Client: The target is the AbiEi antitoxin C-terminal domain-containing protein from a Deltaproteobacteria bacterium.

Target sequence: MELGAARIEFLPHPHALRRRRAQMLGTRTVDRRGRSLRVTGPEHTLLDGFRHPDRVGGLQELVESAAGFGVLDLALLRKLLETYGEKRLWAAAGWFLERHQQGFFVPPEYLASMAPHRPAAPRYLERGRRGGKLFSRWNLIVPPALASAAEPDEA

Starting minibinder: MKKLIVNPDSPAKNSDGTIEHPDRLIIEDTNSKDYKVISTKDGNSITLKIYNKKTKKTMIYDVDIEDILELV

Structure prediction before any mutation:
């Protein structure tokens, strides 16, 4: 019987104050027609997409689009991950970079340095979807369609 | 007493290695007759270790801090 466990209930937290600071890292201001605009780079786009895939057309579209970024500033990406402080994001980014290691010229030691930040218990890459393949290096459960190797671009 | 929120779609890992999906967890007492809860914060992630005193099993749960509500 699961009655004791069912007596533990979580409610939504009303604030995410530290996320605001991470959103400003690695942005730049550009002038366009006399206005100052803040522009996000591919590093922000990747991580924000993993946090909110519904805002970017879904997880499949995010991963396919991000594979085409060409260049990622790995030092900036790490700083963003440290500022966000979400172990699931470390796992998602680690899985993504490992999958596209060749295309982004990711050093093996960079990937190795990410693995200790993985969650202590498994997390879903896609919230709300059960099932998939567990990647133990990242403690991350990846939907089956994404878990097949990087079919379009692998050598 | 503080309430801790676990995202209902996040799995938990039992001490025997099995994975479970609790529907919803509200922790109103970290040490009750049936359960002991230890939380560890690392950045914006929290690891919850939930010890069931009857079964002597531990459930490990990883959550994002934004999914946690503290009861005032």
């Amino acid at each position: 019987m699961e009655l004791g466990a069912a007596r533990i209930e979580f409610l939504p937290h009303p604030h995410a104050l530290r996320r605001r600071r991470a959103q400003m890292l690695g942005t730049r201001t550009v002038d366009r027609r006399g206005r100052s605009l803040r522009v996000t780079g591919p590093e922000h786009t990747l991580l924000d997409g993993f946090r909110h895939p519904d805002r970017v057309g879904g997880l499949q579209e995010l991963v396919e689009s991000a594979a085409g970024f060409g260049v990622l500033d790995l030092a900036l990406l790490r700083k963003l991950l440290e500022t966000y402080g979400e172990k699931r994001l470390w796992a998602a980014a680690g899985w993504f970079l490992e999958r596209h290691q060749q295309g982004f010229f990711v050093p093996p030691e960079y990937l190795a340095s990410m693995a200790p930040h993985r969650p202590a218990a498994p997390r879903y890459l896609e919230r709300g979807r059960r099932g998939g393949k567990l990647f133990s290096r990242w403690n991350l459960i990846v939907p089956p369609a994404l878990a097949s190797a990087a079919e379009p671009d692998e050598a | 007493m503080k309430k801790l929120i676990v995202n209902p779609d996040s799995p938990a890992k039992n001490s025997d290695g099995t994975i479970e999906h609790p529907d919803r967890l509200i922790i109103e007492d970290t040490n009750s007759k049936d359960y002991k809860v230890i939380s560890t914060k690392d950045g914006n992630s929290i690891t919850l270790k939930i010890y069931n005193k009857k079964t002597k099993k531990t459930m490990i749960y990883d959550v994002d801090i934004e999914d946690i509500l503290e009861l005032v």

Consultant: All structures and outcomes here are computed predictions, not binding measurements.

Client: What does the binder swap I65→E do?

Consultant: Computed binding is about level, so the parent sequence stays. I65 sits in a loop without lasting target contact. The variant cannot be placed reliably, leaving the glutamate's role uncertain.

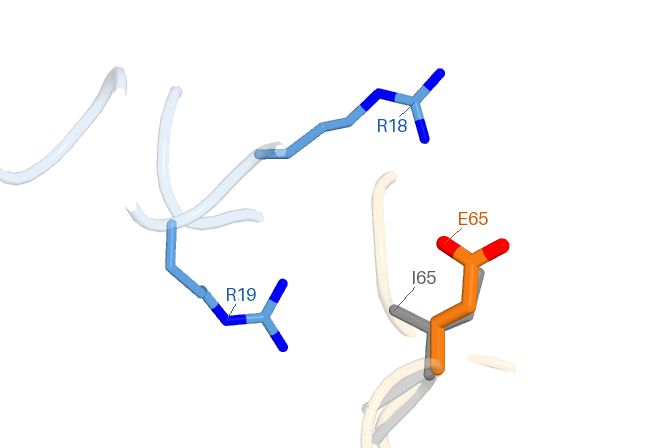
I65→E overlaid on the earlier pose near target R18 and R19, with the old side chain gray, the new orange and target residues blue. These views use one predicted model apiece and draw its polar contacts as dashes; the description keeps to bonds found in a majority of the models.

Client: How about H21→Y, L25→E and Y61→D together?

Consultant: The calculation disfavors them, and they are dropped. Loop residue H21 hydrogen-bonds to target Y124 and rests against Y124 and R130. In the binder's strands, L25 has no persistent contact and Y61 only grazes target A121. The variant's pose is uncertain, and no single swap can be blamed.

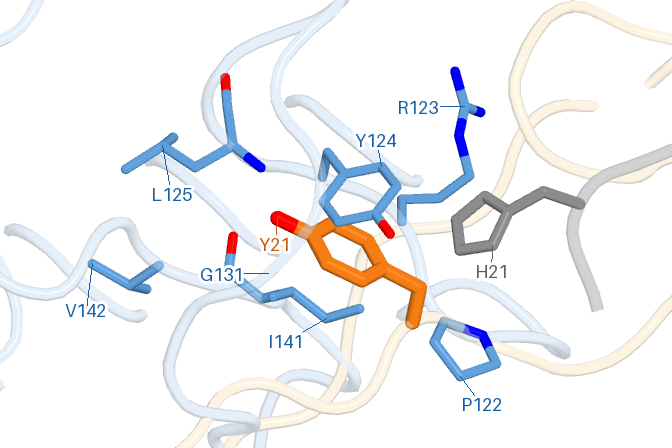
H21→Y overlaid on the earlier pose, near target P122, R123 and Y124.

Client: And D67→E?

Consultant: Predicted affinity hardly moves, so D67 stays. This loop aspartate forms a salt bridge with target R127. The longer glutamate also reaches R123, but the binder shifts: its S10 gains a hydrogen bond to R123 while its P11 loses packing there. These changes may cancel.

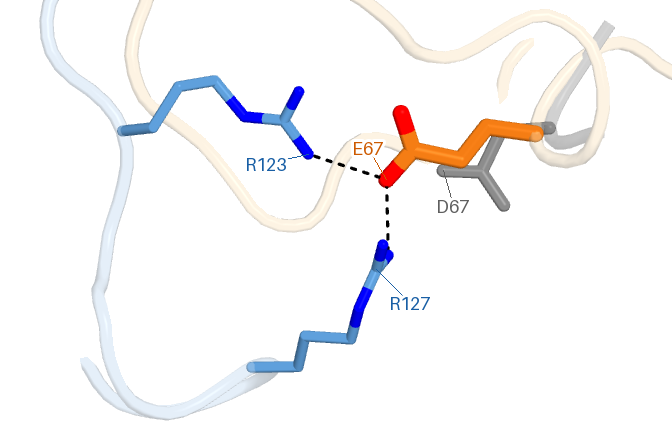
D67→E in the new pose, with target R123 and R127.

Client: What about combining S10→I, I65→E and V72→E?

Consultant: Computed binding goes up, and this becomes the parent sequence. Of these loop positions, 10 still just brushes target R123, 72 still lacks a steady partner, and E65 now lies against target H15. The pose shifts, with binder D62 gaining packing on R123, H21 losing it on R130, and E66 losing its bridge to R51. I65→E alone made little difference, so the credit stays with the combination.

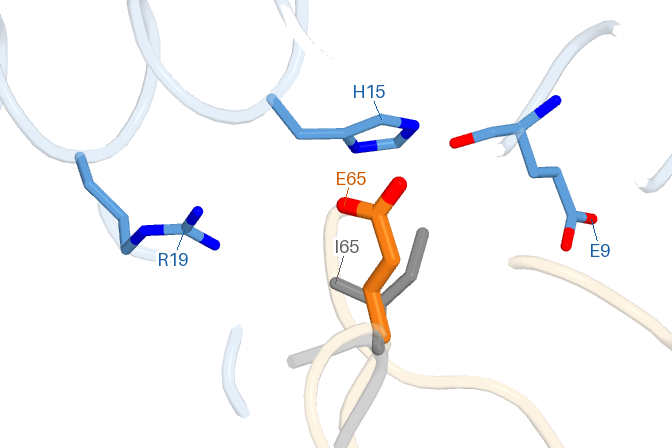
I65→E in the new pose, with target E9, H15 and R19.

Client: How does S39→Y fare?

Consultant: It is predicted to impair binding and is discarded. This strand serine has no regular target contact, and the tyrosine variant has no dependable pose, so contacts do not explain the loss.

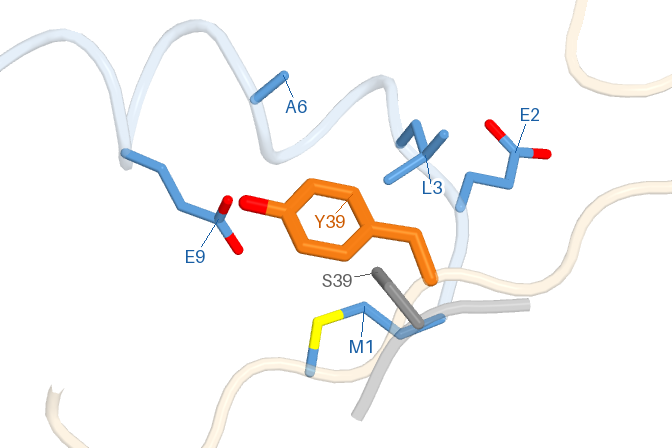
S39→Y overlaid on the earlier pose, near target M1, E2, L3, A6 and E9.

Client: What happens with P8→E?

Consultant: Predicted affinity is higher, and the swap is kept. The loop proline has no steady partner, whereas glutamate lies against target R127, where a negative charge plausibly suits the arginine. Elsewhere, binder E66 regains its bridge to R51, although near the target's acidic E86, and binder D67 loses a bridge to R123.

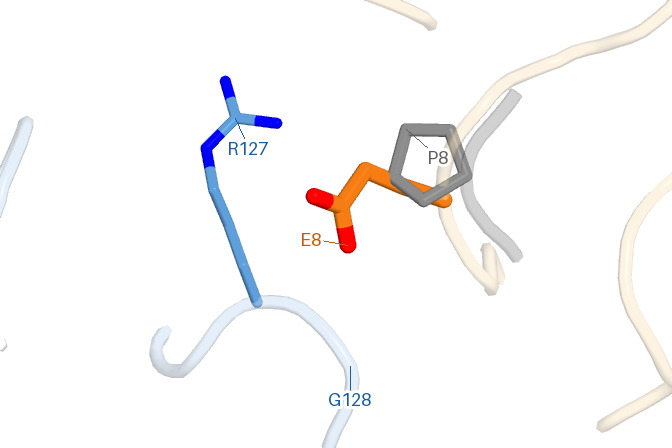
P8→E with target R127 and G128.

Client: And P22→G?

Consultant: The calculation shows no real preference, so P22 remains. Either residue only skims target R130 from this loop, with glycine also skimming Y124. Some contacts disappear, including the bridge from binder D9 to R130, at little apparent cost.

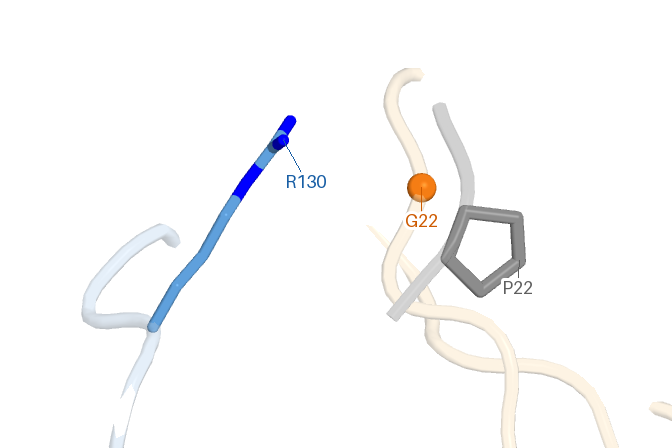
P22→G with target R130.

Client: What does S39→K give?

Consultant: It is favored by the calculation and joins the parent sequence. Neither serine nor lysine holds a target contact, so the interface offers no explanation. Given the tyrosine result, a flexible, charged side chain may suit this strand better than an aromatic ring.

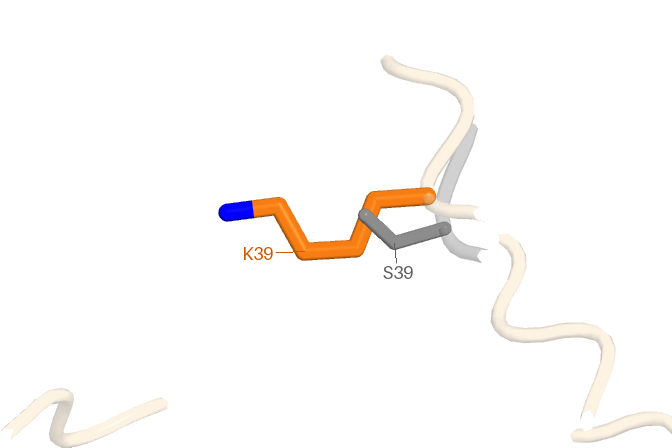
S39→K, with no target residue close enough to draw.

Client: How about K13→L?

Consultant: This swap is predicted to improve binding and is carried forward. The strand lysine rests on target P122, while leucine covers both A121 and P122. Those residues are nonpolar, so an uncharged, branched side chain probably matches them better.

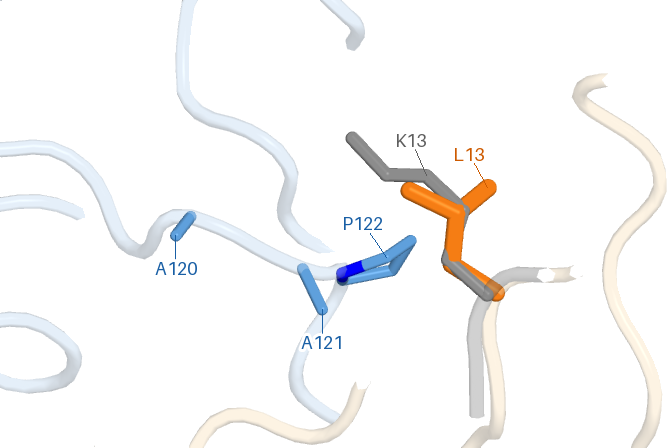
K13→L with target A120, A121 and P122.

Client: What if E8→P restores the proline?

Consultant: Computed binding goes down, so E8 stays. In the parent sequence, this glutamate now bridges to target R123 and R127 and lies along R127. Proline gives all that up, supporting the idea that an acid is useful beside these arginines.

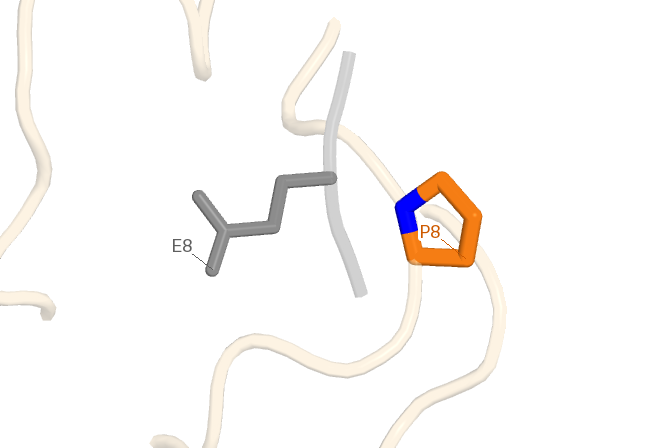
E8→P in the new pose, with no target residue close enough to draw.

Client: And G43→N?

Consultant: Predicted affinity is far lower, and G43 is retained. The loop glycine scarcely meets target G85. Asparagine presses against R18 and G85, and neighboring binder N44 gains a hydrogen bond to target H15. However, binder E8 loses its bridges to R123 and R127. Making room for a side chain here may cost more valuable interactions elsewhere.

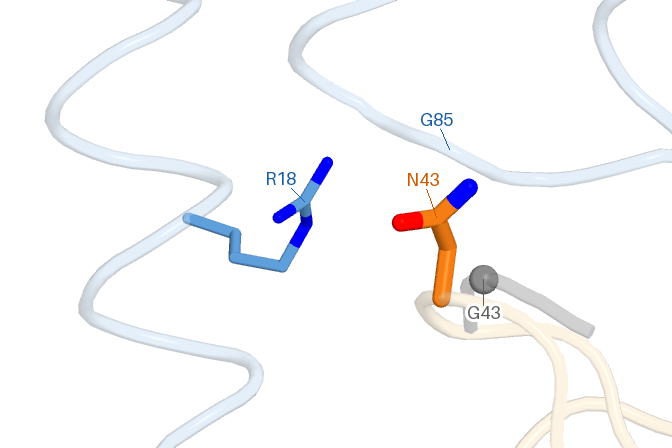
G43→N with target R18 and G85.

Client: What does L13→M do?

Consultant: Computed binding is essentially unchanged, and leucine stays. Methionine covers the same target residues, A121 and P122, suggesting that either nonpolar side chain serves this patch.

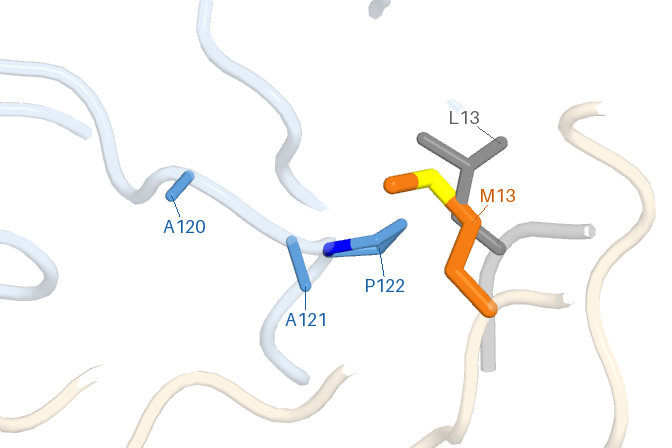
L13→M with target A120, A121 and P122.

Client: How do P11→G, N44→S and E66→D fare together?

Consultant: They are strongly disfavored by the calculation, and none is kept. All replace well-connected loop residues. P11 nestles against target P122, R123, Y124 and I141. N44 hydrogen-bonds to target R18 and the backbones of Y84 and G85, while E66 bridges to R19 and R51. Smaller residues might fall short of these partners, but the variant has no trustworthy pose and the effects cannot be separated.

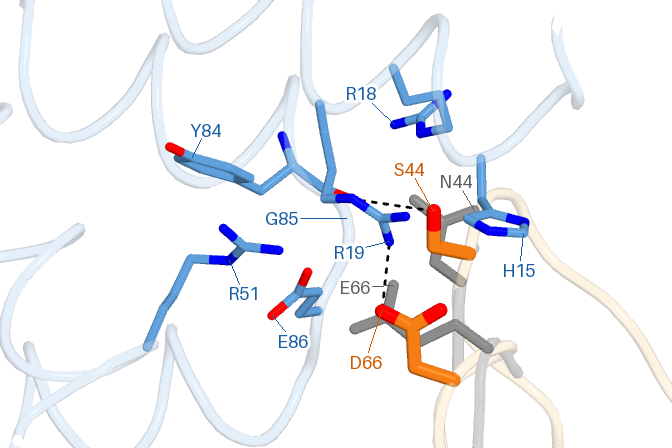
N44→S and E66→D with target H15, R18, R19, R51, Y84, G85 and E86.

Client: What about D9→P?

Consultant: Predicted affinity is higher, and P9 enters the parent sequence. The loop trades a salt bridge with target R130 for packing against G128. Binder H21 gains a backbone hydrogen bond to R130, while E8 loses its bridge to R123. Proline may stiffen the loop in a shape that fits this surface.

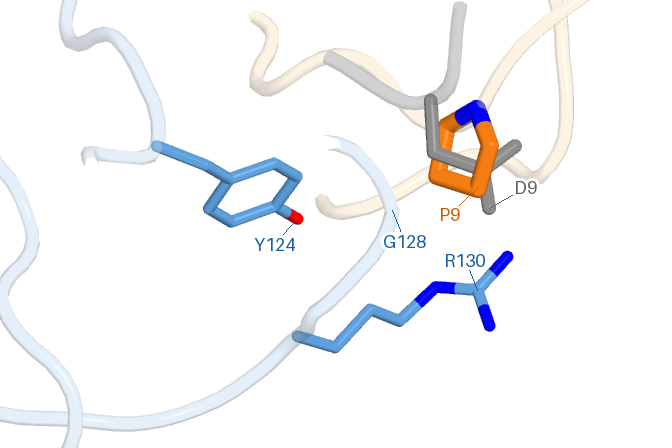
D9→P with target Y124, G128 and R130.

Client: And Y61→E?

Consultant: Computed binding goes down sharply, so Y61 stays. Its light touch on target A121 hardly explains this, and the variant has no reliable placement. The ring may support the strand carrying binder I60, D62 and D64, which would also fit the loss in the earlier variant containing Y61→D.

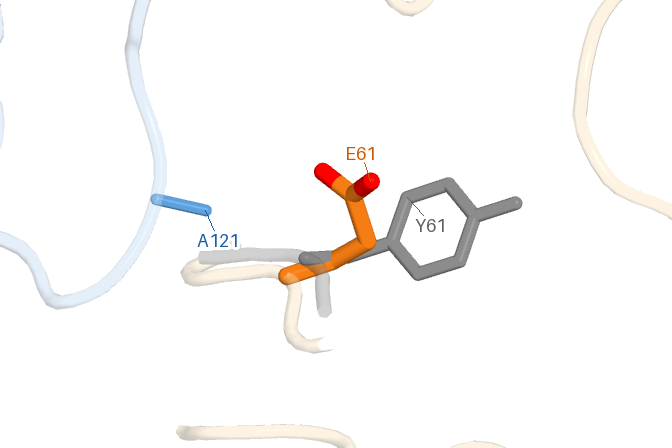
Y61→E overlaid on the earlier pose, with target A121.

Client: What happens with D62→N?

Consultant: It is predicted to impair binding severely and is dropped. From its strand, D62 fits against target P119, A121 and R123, making a backbone hydrogen bond and a salt bridge with R123. Asparagine is similar in size but neutral, so the charge probably matters, although the variant's pose is too uncertain to show what changes.

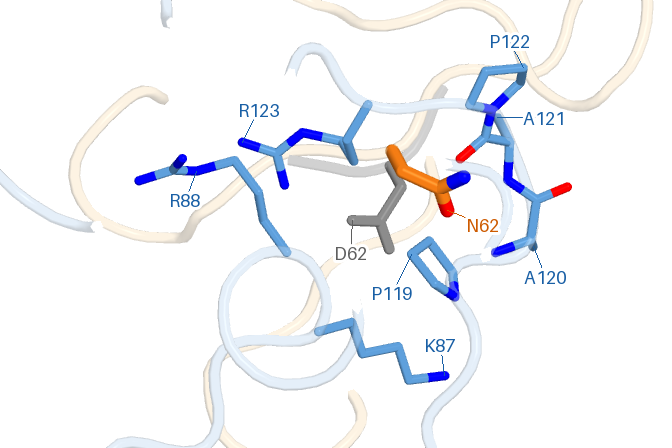
D62→N overlaid on the earlier pose, near target P119, A121 and R123.

Client: Which design is best overall?

Consultant: The one carrying P8→E, D9→P, S10→I, K13→L, S39→K, I65→E and V72→E. Its predicted affinity is far higher than the starting design's, and its interface is modelled with confidence.

Final sequence: MKKLIVNEPIPALNSDGTIEHPDRLIIEDTNSKDYKVIKTKDGNSITLKIYNKKTKKTMIYDVDEEDILELE

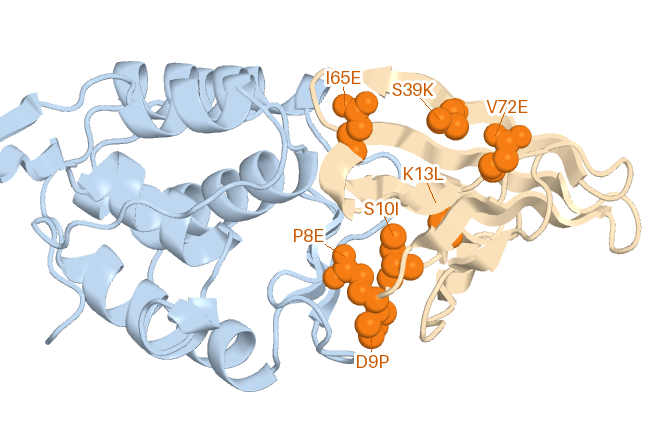
The final complex, with the target pale blue, the binder pale orange and changed side chains as orange spheres.

Client: What does this target want from a binder?

Consultant: The predictions favor acids facing its basic residues: binder D62 above all, alongside D64, at target R123; E8 and D67 at R127; E66 at R19 and R51; D42 at K87; and D23 at R130. They also favor nonpolar cover for target A120 through Y124, supplied by binder P11, I19, I60 and leucine or methionine at 13, with P9 against target G128. Binder H21 hydrogen-bonds to target Y124, while N44 and S45 hold the target backbone at G85 and K87.

They argue against removing the charge at binder position 8 or 62, putting asparagine at 43, making 61 acidic, or shrinking P11, N44 and E66 together. At binder position 39, they favor lysine and disfavor tyrosine, for reasons the contacts do not reveal.